# Mutating a minibinder against a Eurotatoria EF-hand protein

The target was an EF-hand domain-containing protein from Eurotatoria, possibly a single domain of it.

Target sequence: MADLPSDKVDEAKQVFEVFDKKYEGKVDAFYIGDMLRSLGLYATQAECEKRGQTKKIGEKSIKVEEFLPIYSEFYKMPPKNFGTYEDFMEGLKLFDKESNGLMSLAELTQVLVAMAEKLDPQAVEEILRSTNTKDDAEGMFNYDVFVRALLQGPFPNEST

Starting minibinder: MTPREFRERLRRMTIRELFALAEELRGDKDALLDIRAVIVHHASEQPSGEAAWLYLRHFDERFN

Predicted starting complex, target first:
Amino acid sequence: MADLPSDKVDEAKQVFEVFDKKYEGKVDAFYIGDMLRSLGLYATQAECEKRGQTKKIGEKSIKVEEFLPIYSEFYKMPPKNFGTYEDFMEGLKLFDKESNGLMSLAELTQVLVAMAEKLDPQAVEEILRSTNTKDDAEGMFNYDVFVRALLQGPFPNEST
Amino acid sequence: MTPREFRERLRRMTIRELFALAEELRGDKDALLDIRAVIVHHASEQPSGEAAWLYLRHFDERFN
């Protein structure tokens, strides 16, 4: 009774085809975690590597018939939050010099750009806009509000 | 345009261009899933999985 719904199988096949850039019917195992994230499932690198994800491109490929069981296994797991509130808060409070719930928006921008080396600075601005994150006259903002806004959203794993 | 041709076009686009295309294609669930997956693929060339999360949050906020 724990098989994937047919629409989820179709979505998984569609995502697999996006990653099958050479149309060979196989995808580099390096991308297993990325395909799972594309399907709304956040899996750690360690969990993906247990199930065949490789550390480098060019080591191993998988077919869709090999990916689907992996997707099914993660789909059946209890819901997990993507980027837990406490993990984000732990990282950001290092920048809260006065321990007052505020940090510099310039520092947040630097952290976000550093997390994604190829992240377009304008994409960072769109994330700040979509979370309604604005600094005050001193360049400071409430990072608890930002993290909650970032994590609030229509996540597929909120309910069963 | 075939699904293959569409995906080849998507793969050549920047993340900014992909968000603009998603705005033009609002309501097209199959196209948006393709666009979302290409955004994740582009972000996967980053050193941290949190970048992909930020891109997906942003995409979902605007289009889902």
């Amino acid at each position: 009774m724990a098989d994937l719904p047919s629409d989820k199988v179709d979505e998984a096949k569609q995502v697999f085809e996006v990653f099958d850039k050479k149309y060979e019917g196989k995808v580099d195992a390096f991308y297993i975690g990325d395909m799972l994230r594309s399907l709304g499932l956040y899996a750690t690198q360690a969990e993906c590597e247990k199930r065949g994800q490789t550390k480098k491109i060019g080591e191993k490929s998988i077919k869709v018939e090999e990916f689907l069981p992996i997707y099914s296994e993660f789909y059946k797991m209890p819901p997990k939050n993507f980027g837990t509130y406490e993990d984000f808060m732990e990282g950001l409070k290092l920048f809260d010099k006065e321990s007052n719930g505020l940090m510099s928006l310039a520092e947040l921008t630097q952290v976000l750009v550093a997390m994604a080396e190829k992240l377009d600075p304008q994409a960072v601005e769109e994330i700040l806009r979509s979370t309604n994150t604005k600094d005050d006259a001193e360049g400071m903002f409430n990072y608890d509000v930002f993290v909650r806004a970032l994590l609030q959203g229509p996540f597929p794993n909120e309910s069963t | 345009m075939t699904p293959r041709e569409f995906r080849e076009r998507l793969r050549r686009m920047t993340i900014r261009e992909l968000f603009a295309l998603a705005e033009e294609l609002r309501g097209d669930k199959d196209a948006l899933l393709d666009i979302r997956a290409v955004i994740v693929h582009h972000a996967s060339e980053q050193p941290s999985g949190e970048a992909a999360w930020l891109y997906l949050r942003h995409f979902d906020e605007r289009f889902n």

All structures and binding outcomes here were computed from models of the complex, and none was measured.

## Mutant 1

A37→R, P47→L and S48→E were flagged for a large predicted loss of affinity. The mutant could not be placed reliably on the target, so its contacts were unknown. Binder A37, in helix 3, had sat against target V15 and V18, while P47 had no stable partner and S48 only grazed target M115. A long, charged arginine seemed a poor fit between two valines, although the three mutations could not be separated.

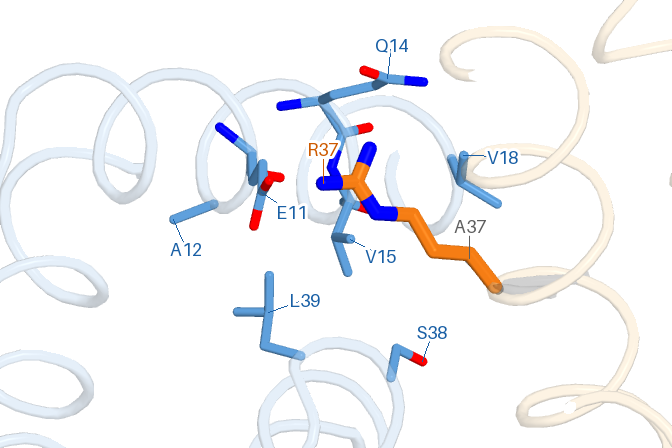
A37→R laid onto the earlier pose near target V15 and V18, with the old side chain gray, the new one orange and target residues blue. Each close-up shows one of several predicted models, with close polar atoms joined by dashes; a bond that most other predictions lack is treated as absent in the text.

## Mutant 2

The V38→Y, H41→Y and A52→W mutant showed much weaker predicted binding than the starting design. Binder H41 had touched target F19, K21 and Y31 and hydrogen-bonded to K21, whereas tyrosine kept only the packing against K21. Binder Y38 reached target V18, and W52 reached target P154. However, the binder shifted, and helix 1 lost contacts with target E17, V18 and Y23. The added bulk had probably made its new contacts at the expense of the overall fit.

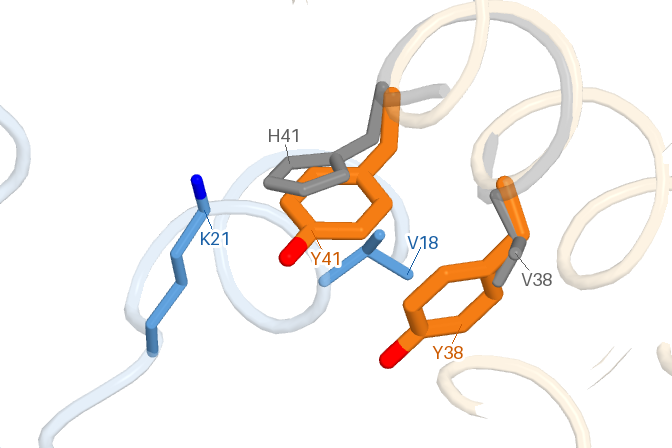
H41→Y and V38→Y beside target V18 and K21, with the old binder laid onto the new pose.

## Mutant 3

After R11→K and E50→I, predicted affinity was lower. Binder R11, in helix 1, had hydrogen-bonded to target Y23 and to the backbone of E17 and V18, while lying against K21. Lysine held on only to V18, plausibly because its amine cannot span as many acceptors as a guanidinium group. Binder I50 gained a hydrophobic contact with target F88, but the pair was still a net loss.

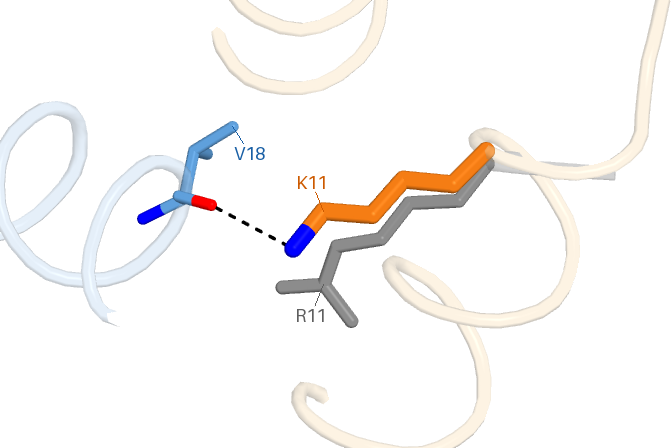
R11→K beside target V18, with the old binder laid onto the new pose.

## Mutant 4

L33→A, E45→Q and S48→A seemed to hurt predicted binding badly. No dependable model of the complex emerged. Binder L33 had rested against target E11, Q14 and V15, while E45 and S48 made little or no contact. Trimming the leucine to a methyl group would remove much of that packing, making it the likeliest culprit.

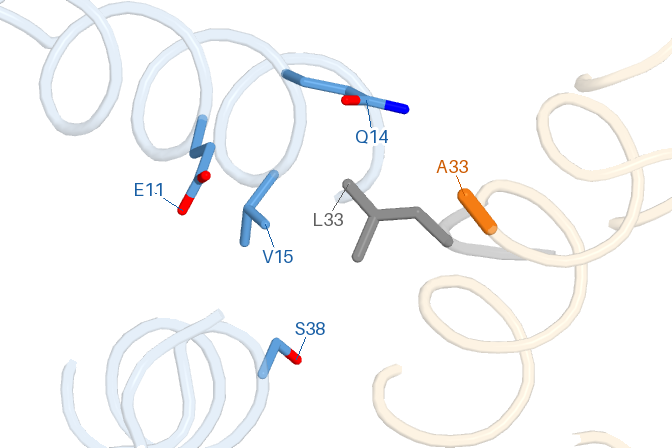
L33→A beside target E11, Q14, V15 and S38.

## Mutant 5

The combination of A37→Q and E50→I was classed as strongly affinity-reducing in the prediction. Again the binder's position was uncertain. The same E50→I had left the complex intact in mutant 3, so suspicion fell on binder position 37. Both arginine and glutamine there had now accompanied large losses, suggesting that target V15 and V18 suited a small, nonpolar neighbor.

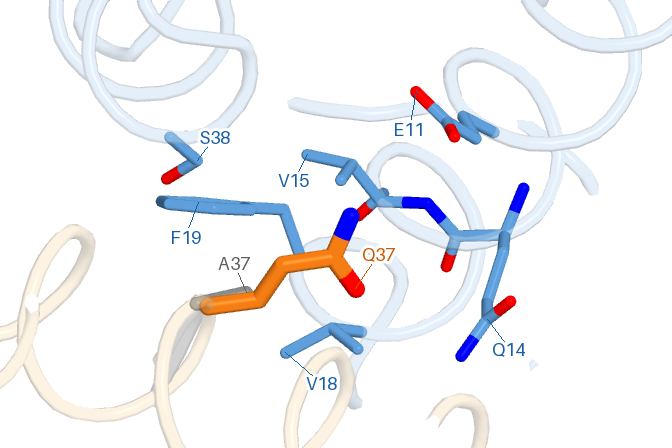
A37→Q laid onto the earlier pose near target Q14, V15, V18 and F19.

## Mutant 6

My reading of the prediction was that R36→L, S44→K and A52→E greatly weakened binding. The model settled on no trustworthy arrangement. Binder R36 had hydrogen-bonded to the backbone of target S38, which a leucine side chain cannot do. Binder S44 had bonded to target D34, and lysine, despite its complementary charge, may have been too long for that spot. Binder A52 had no regular contact to lose.

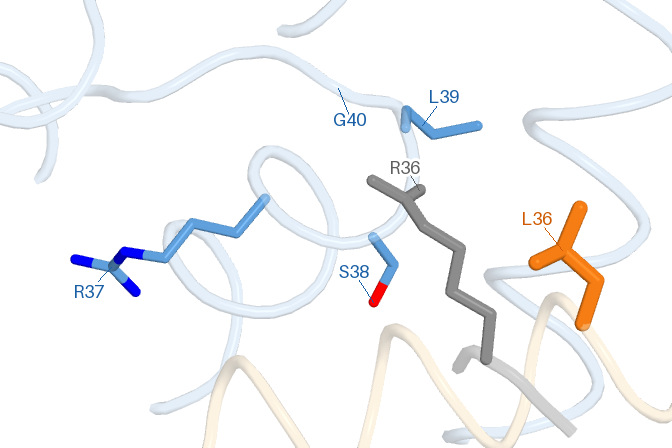
R36→L laid onto the earlier pose near target R37, S38, L39 and G40.

## Mutant 7

D34→H, S44→N and W53→V drew a flag for a predicted drop in affinity. Binder H34 still touched target Q14 and V18 but lacked the aspartate's hydrogen bond to Q14, and binder D30 lost its backbone bond to Q14 too. Binder N44 preserved the bond to target D34. In helix 4, V53 gave up target F82, kept L151 and picked up Y42, F88 and L150. The lost bonds or the missing indole could each have explained the decline.

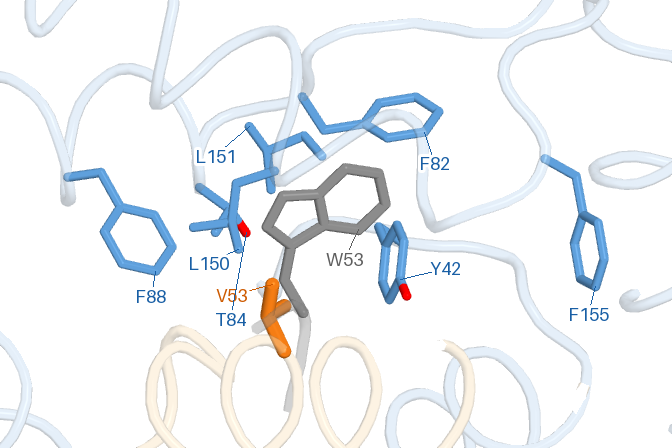
W53→V among target Y42, F82, F88, L150 and L151.

## Mutant 8

The R11→K, R36→A and L54→M mutant showed sharply reduced binding in the prediction. Its placement was too uncertain to read contacts from. R11→K had appeared in a milder loss in mutant 3. Here the binder also gave up the R36 side chain that bonded to target S38, and changed the leucine touching target L150. Weakening several anchors together may have been too much, and the starting design remained the best so far.

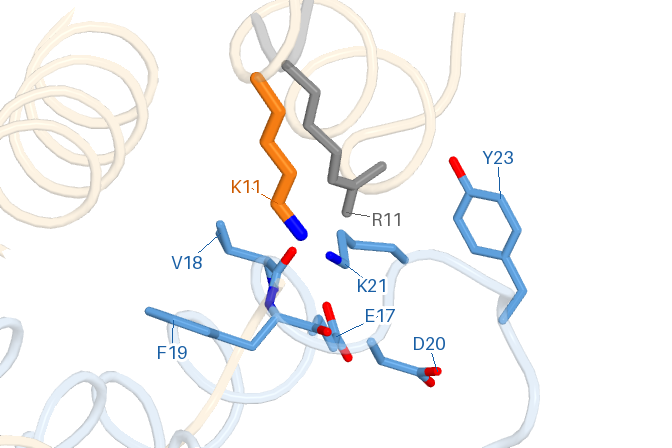
R11→K laid onto the earlier pose near target E17, V18, K21 and Y23.

## Mutant 9

With D30→S and P47→F, predicted affinity was higher. Binder S30 kept the backbone hydrogen bond to target Q14 and added one through its hydroxyl. At the other end of helix 3, phenylalanine reached target K118, where proline had had no lasting contact. Binder S44 lost its packing against target D34. Either mutation could have supplied the gain, and both were carried forward in the new best design so far.

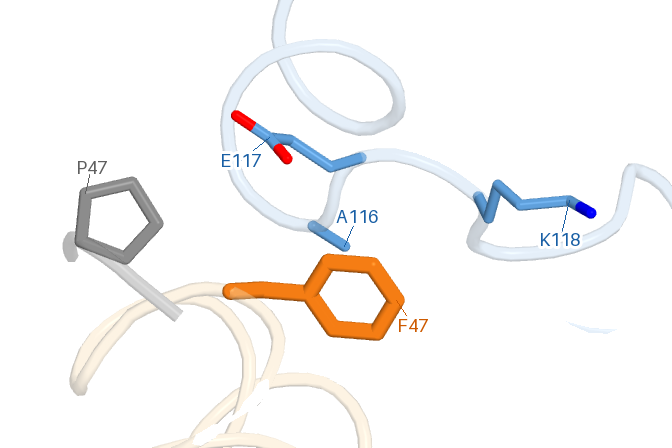
P47→F beside target A116, E117 and K118, with the old binder laid onto the new pose.

## Mutant 10

D34→N, V40→D and N64→W appeared to damage predicted binding severely. Binder D40 traded the valine's contact with target D34 for a salt bridge to R37 and hydrogen bonds to S38. Binder N34 kept its bond to target Q14 but lost V18, and W64 found no partner. Elsewhere, binder S30 lost its backbone bond to target Q14, and H41 left target Y31. The new polar contacts may not have repaid the cost of burying a carboxylate near target D34.

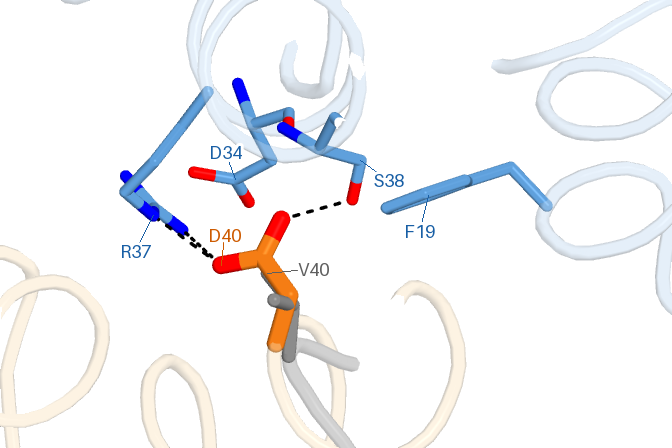
V40→D among target F19, D34, R37 and S38.

## Mutant 11

L54→W, L56→A and E61→R were together classed as affinity-enhancing in the model. Binder L54 had touched target L119 and L150. Tryptophan spread across target F82, I127, S130, T131, L150, G153 and P154 and hydrogen-bonded to the L150 backbone, as befits a broad ring with an NH donor. Binder A56 drew back from target R37, while the previously idle position 61 bonded to the backbone of target L151. Helix 2 also gained contacts, including a salt bridge from binder R16 to target E158. The tryptophan looked like the main contributor, though it was not tested alone. All three mutations joined the best design so far.

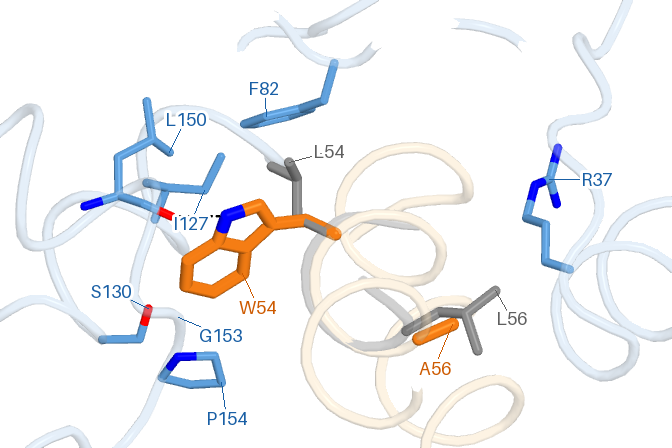
L54→W and L56→A near target R37, F82, I127, L150 and P154, with the old binder laid onto the new pose.

## Mutant 12

I took the prediction for R36→Y, R57→D and R61→M to mean much weaker binding than the best design so far. Binder Y36 hydrogen-bonded to the backbone of target R37 instead of S38. Binder D57 scarcely reached target F82, which the arginine had lain against, and M61 lost the bond to target L151. The salt bridge from binder R16 to target E158 also went. Removing three arginines and adding an acid changed the charge considerably, so no single contact could be blamed.

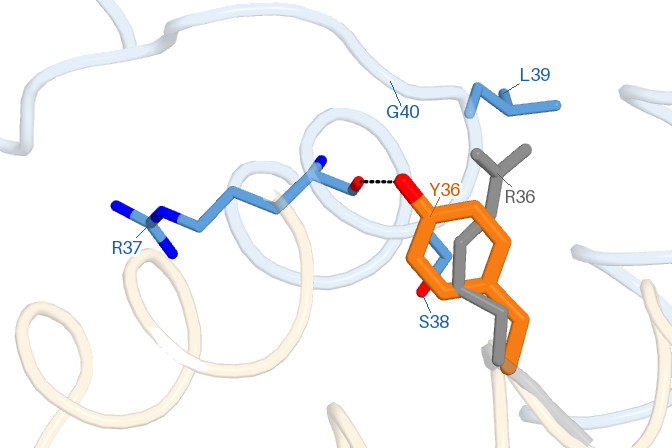
R36→Y beside target R37, S38, L39 and G40.

## Mutant 13

R36→K, W53→Y and R61→F were flagged as making little difference to predicted affinity. Binder K36 retained the bond to the backbone of target S38, unlike the tyrosine before it. Binder Y53 kept target R37 and Y42 and added L41, so another aromatic ring seemed acceptable. Binder F61 lost the bond to target L151, suggesting that this bond was dispensable. The mutations were not kept.

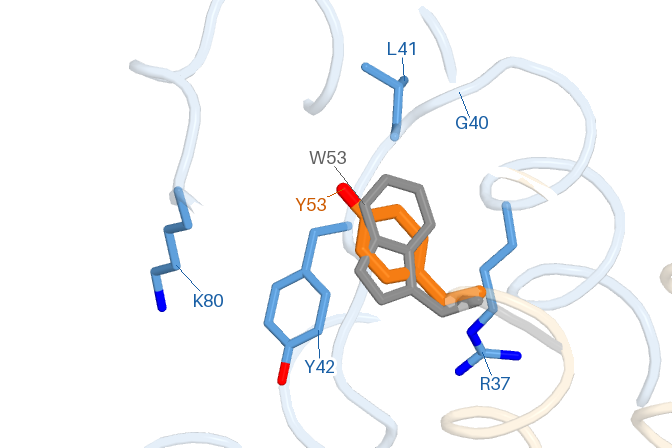
W53→Y beside target R37, L41 and Y42.

## Mutant 14

The R16→E, G49→P and R57→V mutant showed improved predicted binding. Binder E16 still touched target F155 but lost the salt bridge to E158, and V57 let go of target F82. Binder P49 exchanged the glycine's backbone bond to target R37 for contact with target Q45. These contacts did not explain the gain, although proline may have stiffened the start of helix 4. All three mutations were carried into the best design so far.

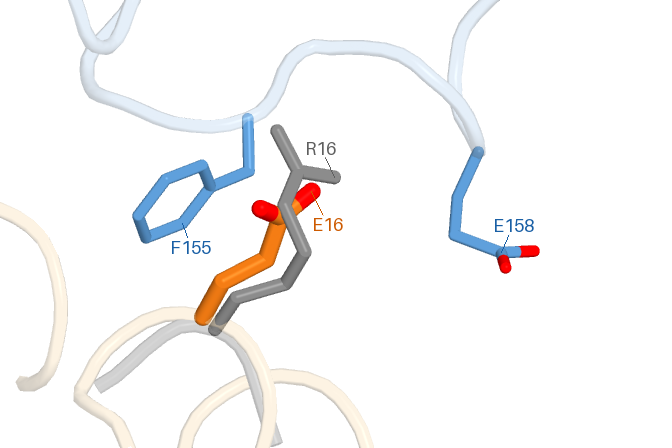
R16→E near target F155 and E158.

## Mutant 15

After E16→R, F47→Y and W54→L, predicted affinity was far lower. Of the tryptophan's broad footprint, binder L54 retained only target L150, and without the hydrogen bond. The binder shifted, and its I15 and F19 came away from the target's P154–F155 loop. Binder R16 formed a salt bridge with target D120, and Y47 lay against target K118 instead of E126. Since R16 had been present in the gain of mutant 11, losing the tryptophan was the more likely cause.

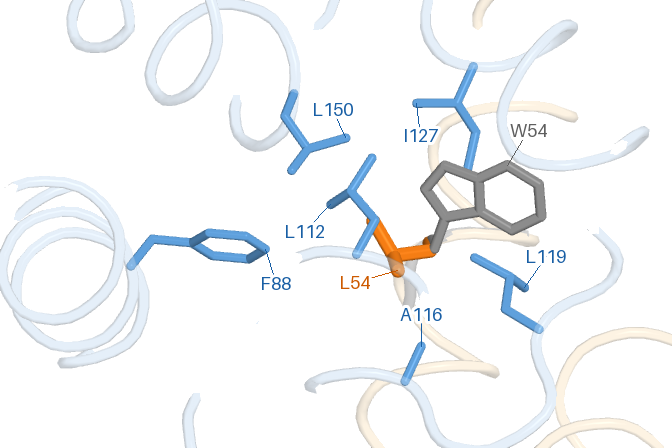
W54→L near target L119, I127 and L150, with the old binder laid onto the new pose.

## Mutant 16

Q46→K and F47→Y seemed to hurt predicted binding. Binder K46 lost the glutamine's marginal contact with target Q122. Binder Y47 stayed against target E126 and added a hydrogen bond to it, while W53 slipped off target F82. Those small changes did not clearly account for the decline. It was milder than in mutant 15, which shared F47→Y, further implicating that mutant's other mutations.

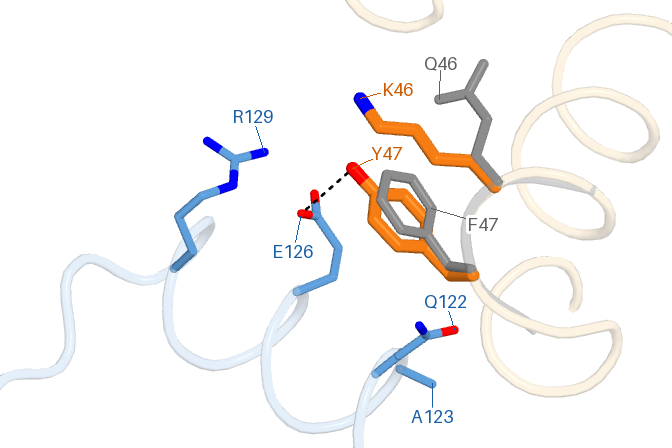
F47→Y and Q46→K near target Q122, A123, E126 and R129.

## The final design

Mutant 14 was the best overall, with a confidently modelled interface and far better predicted binding than the start. It carried R16→E, D30→S, P47→F, G49→P, L54→W, L56→A, R57→V and E61→R.

Final sequence: MTPREFRERLRRMTIEELFALAEELRGDKSALLDIRAVIVHHASEQFSPEAAWWYAVHFDRRFN

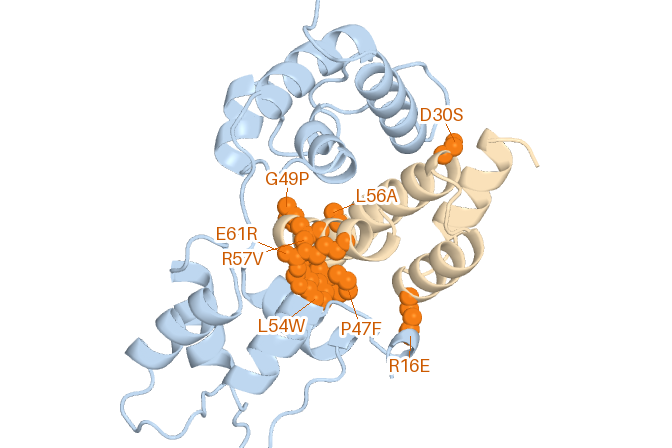
The final complex, with the target pale blue, the binder pale orange and side chains that differ from the start as orange spheres.

## What the predictions favored

Because mutations always came in groups, these preferences were inferences. Against the target's E11–Y23 stretch, the predictions favored binder R11 for its spread of hydrogen bonds, S30 and D34 as partners for target Q14, leucine at 33, a small alanine at 37 and histidine at 41. Near target D34–S38, they favored valine at 40, serine at 44 and arginine or lysine at 36.

On the other side, they favored tryptophan at binder position 54, filling the largely hydrophobic site formed by target F82, I127, L150 and P154. Binder I15, F19, Y55 and H58 lay against the adjoining target loop. An aromatic ring suited position 53, and the best design had phenylalanine at 47 and proline at 49. The target contacts of positions 57 and 61 seemed expendable.

The changes to avoid were long polar side chains at 37, smaller ones at 33 or 54, lysine at 11, an acid at 40, loss of the basic residue at 36, and several aromatics added together at 38, 41 and 52. A new salt bridge or hydrogen bond was no guarantee of better predicted binding, especially when established contacts were lost along the way.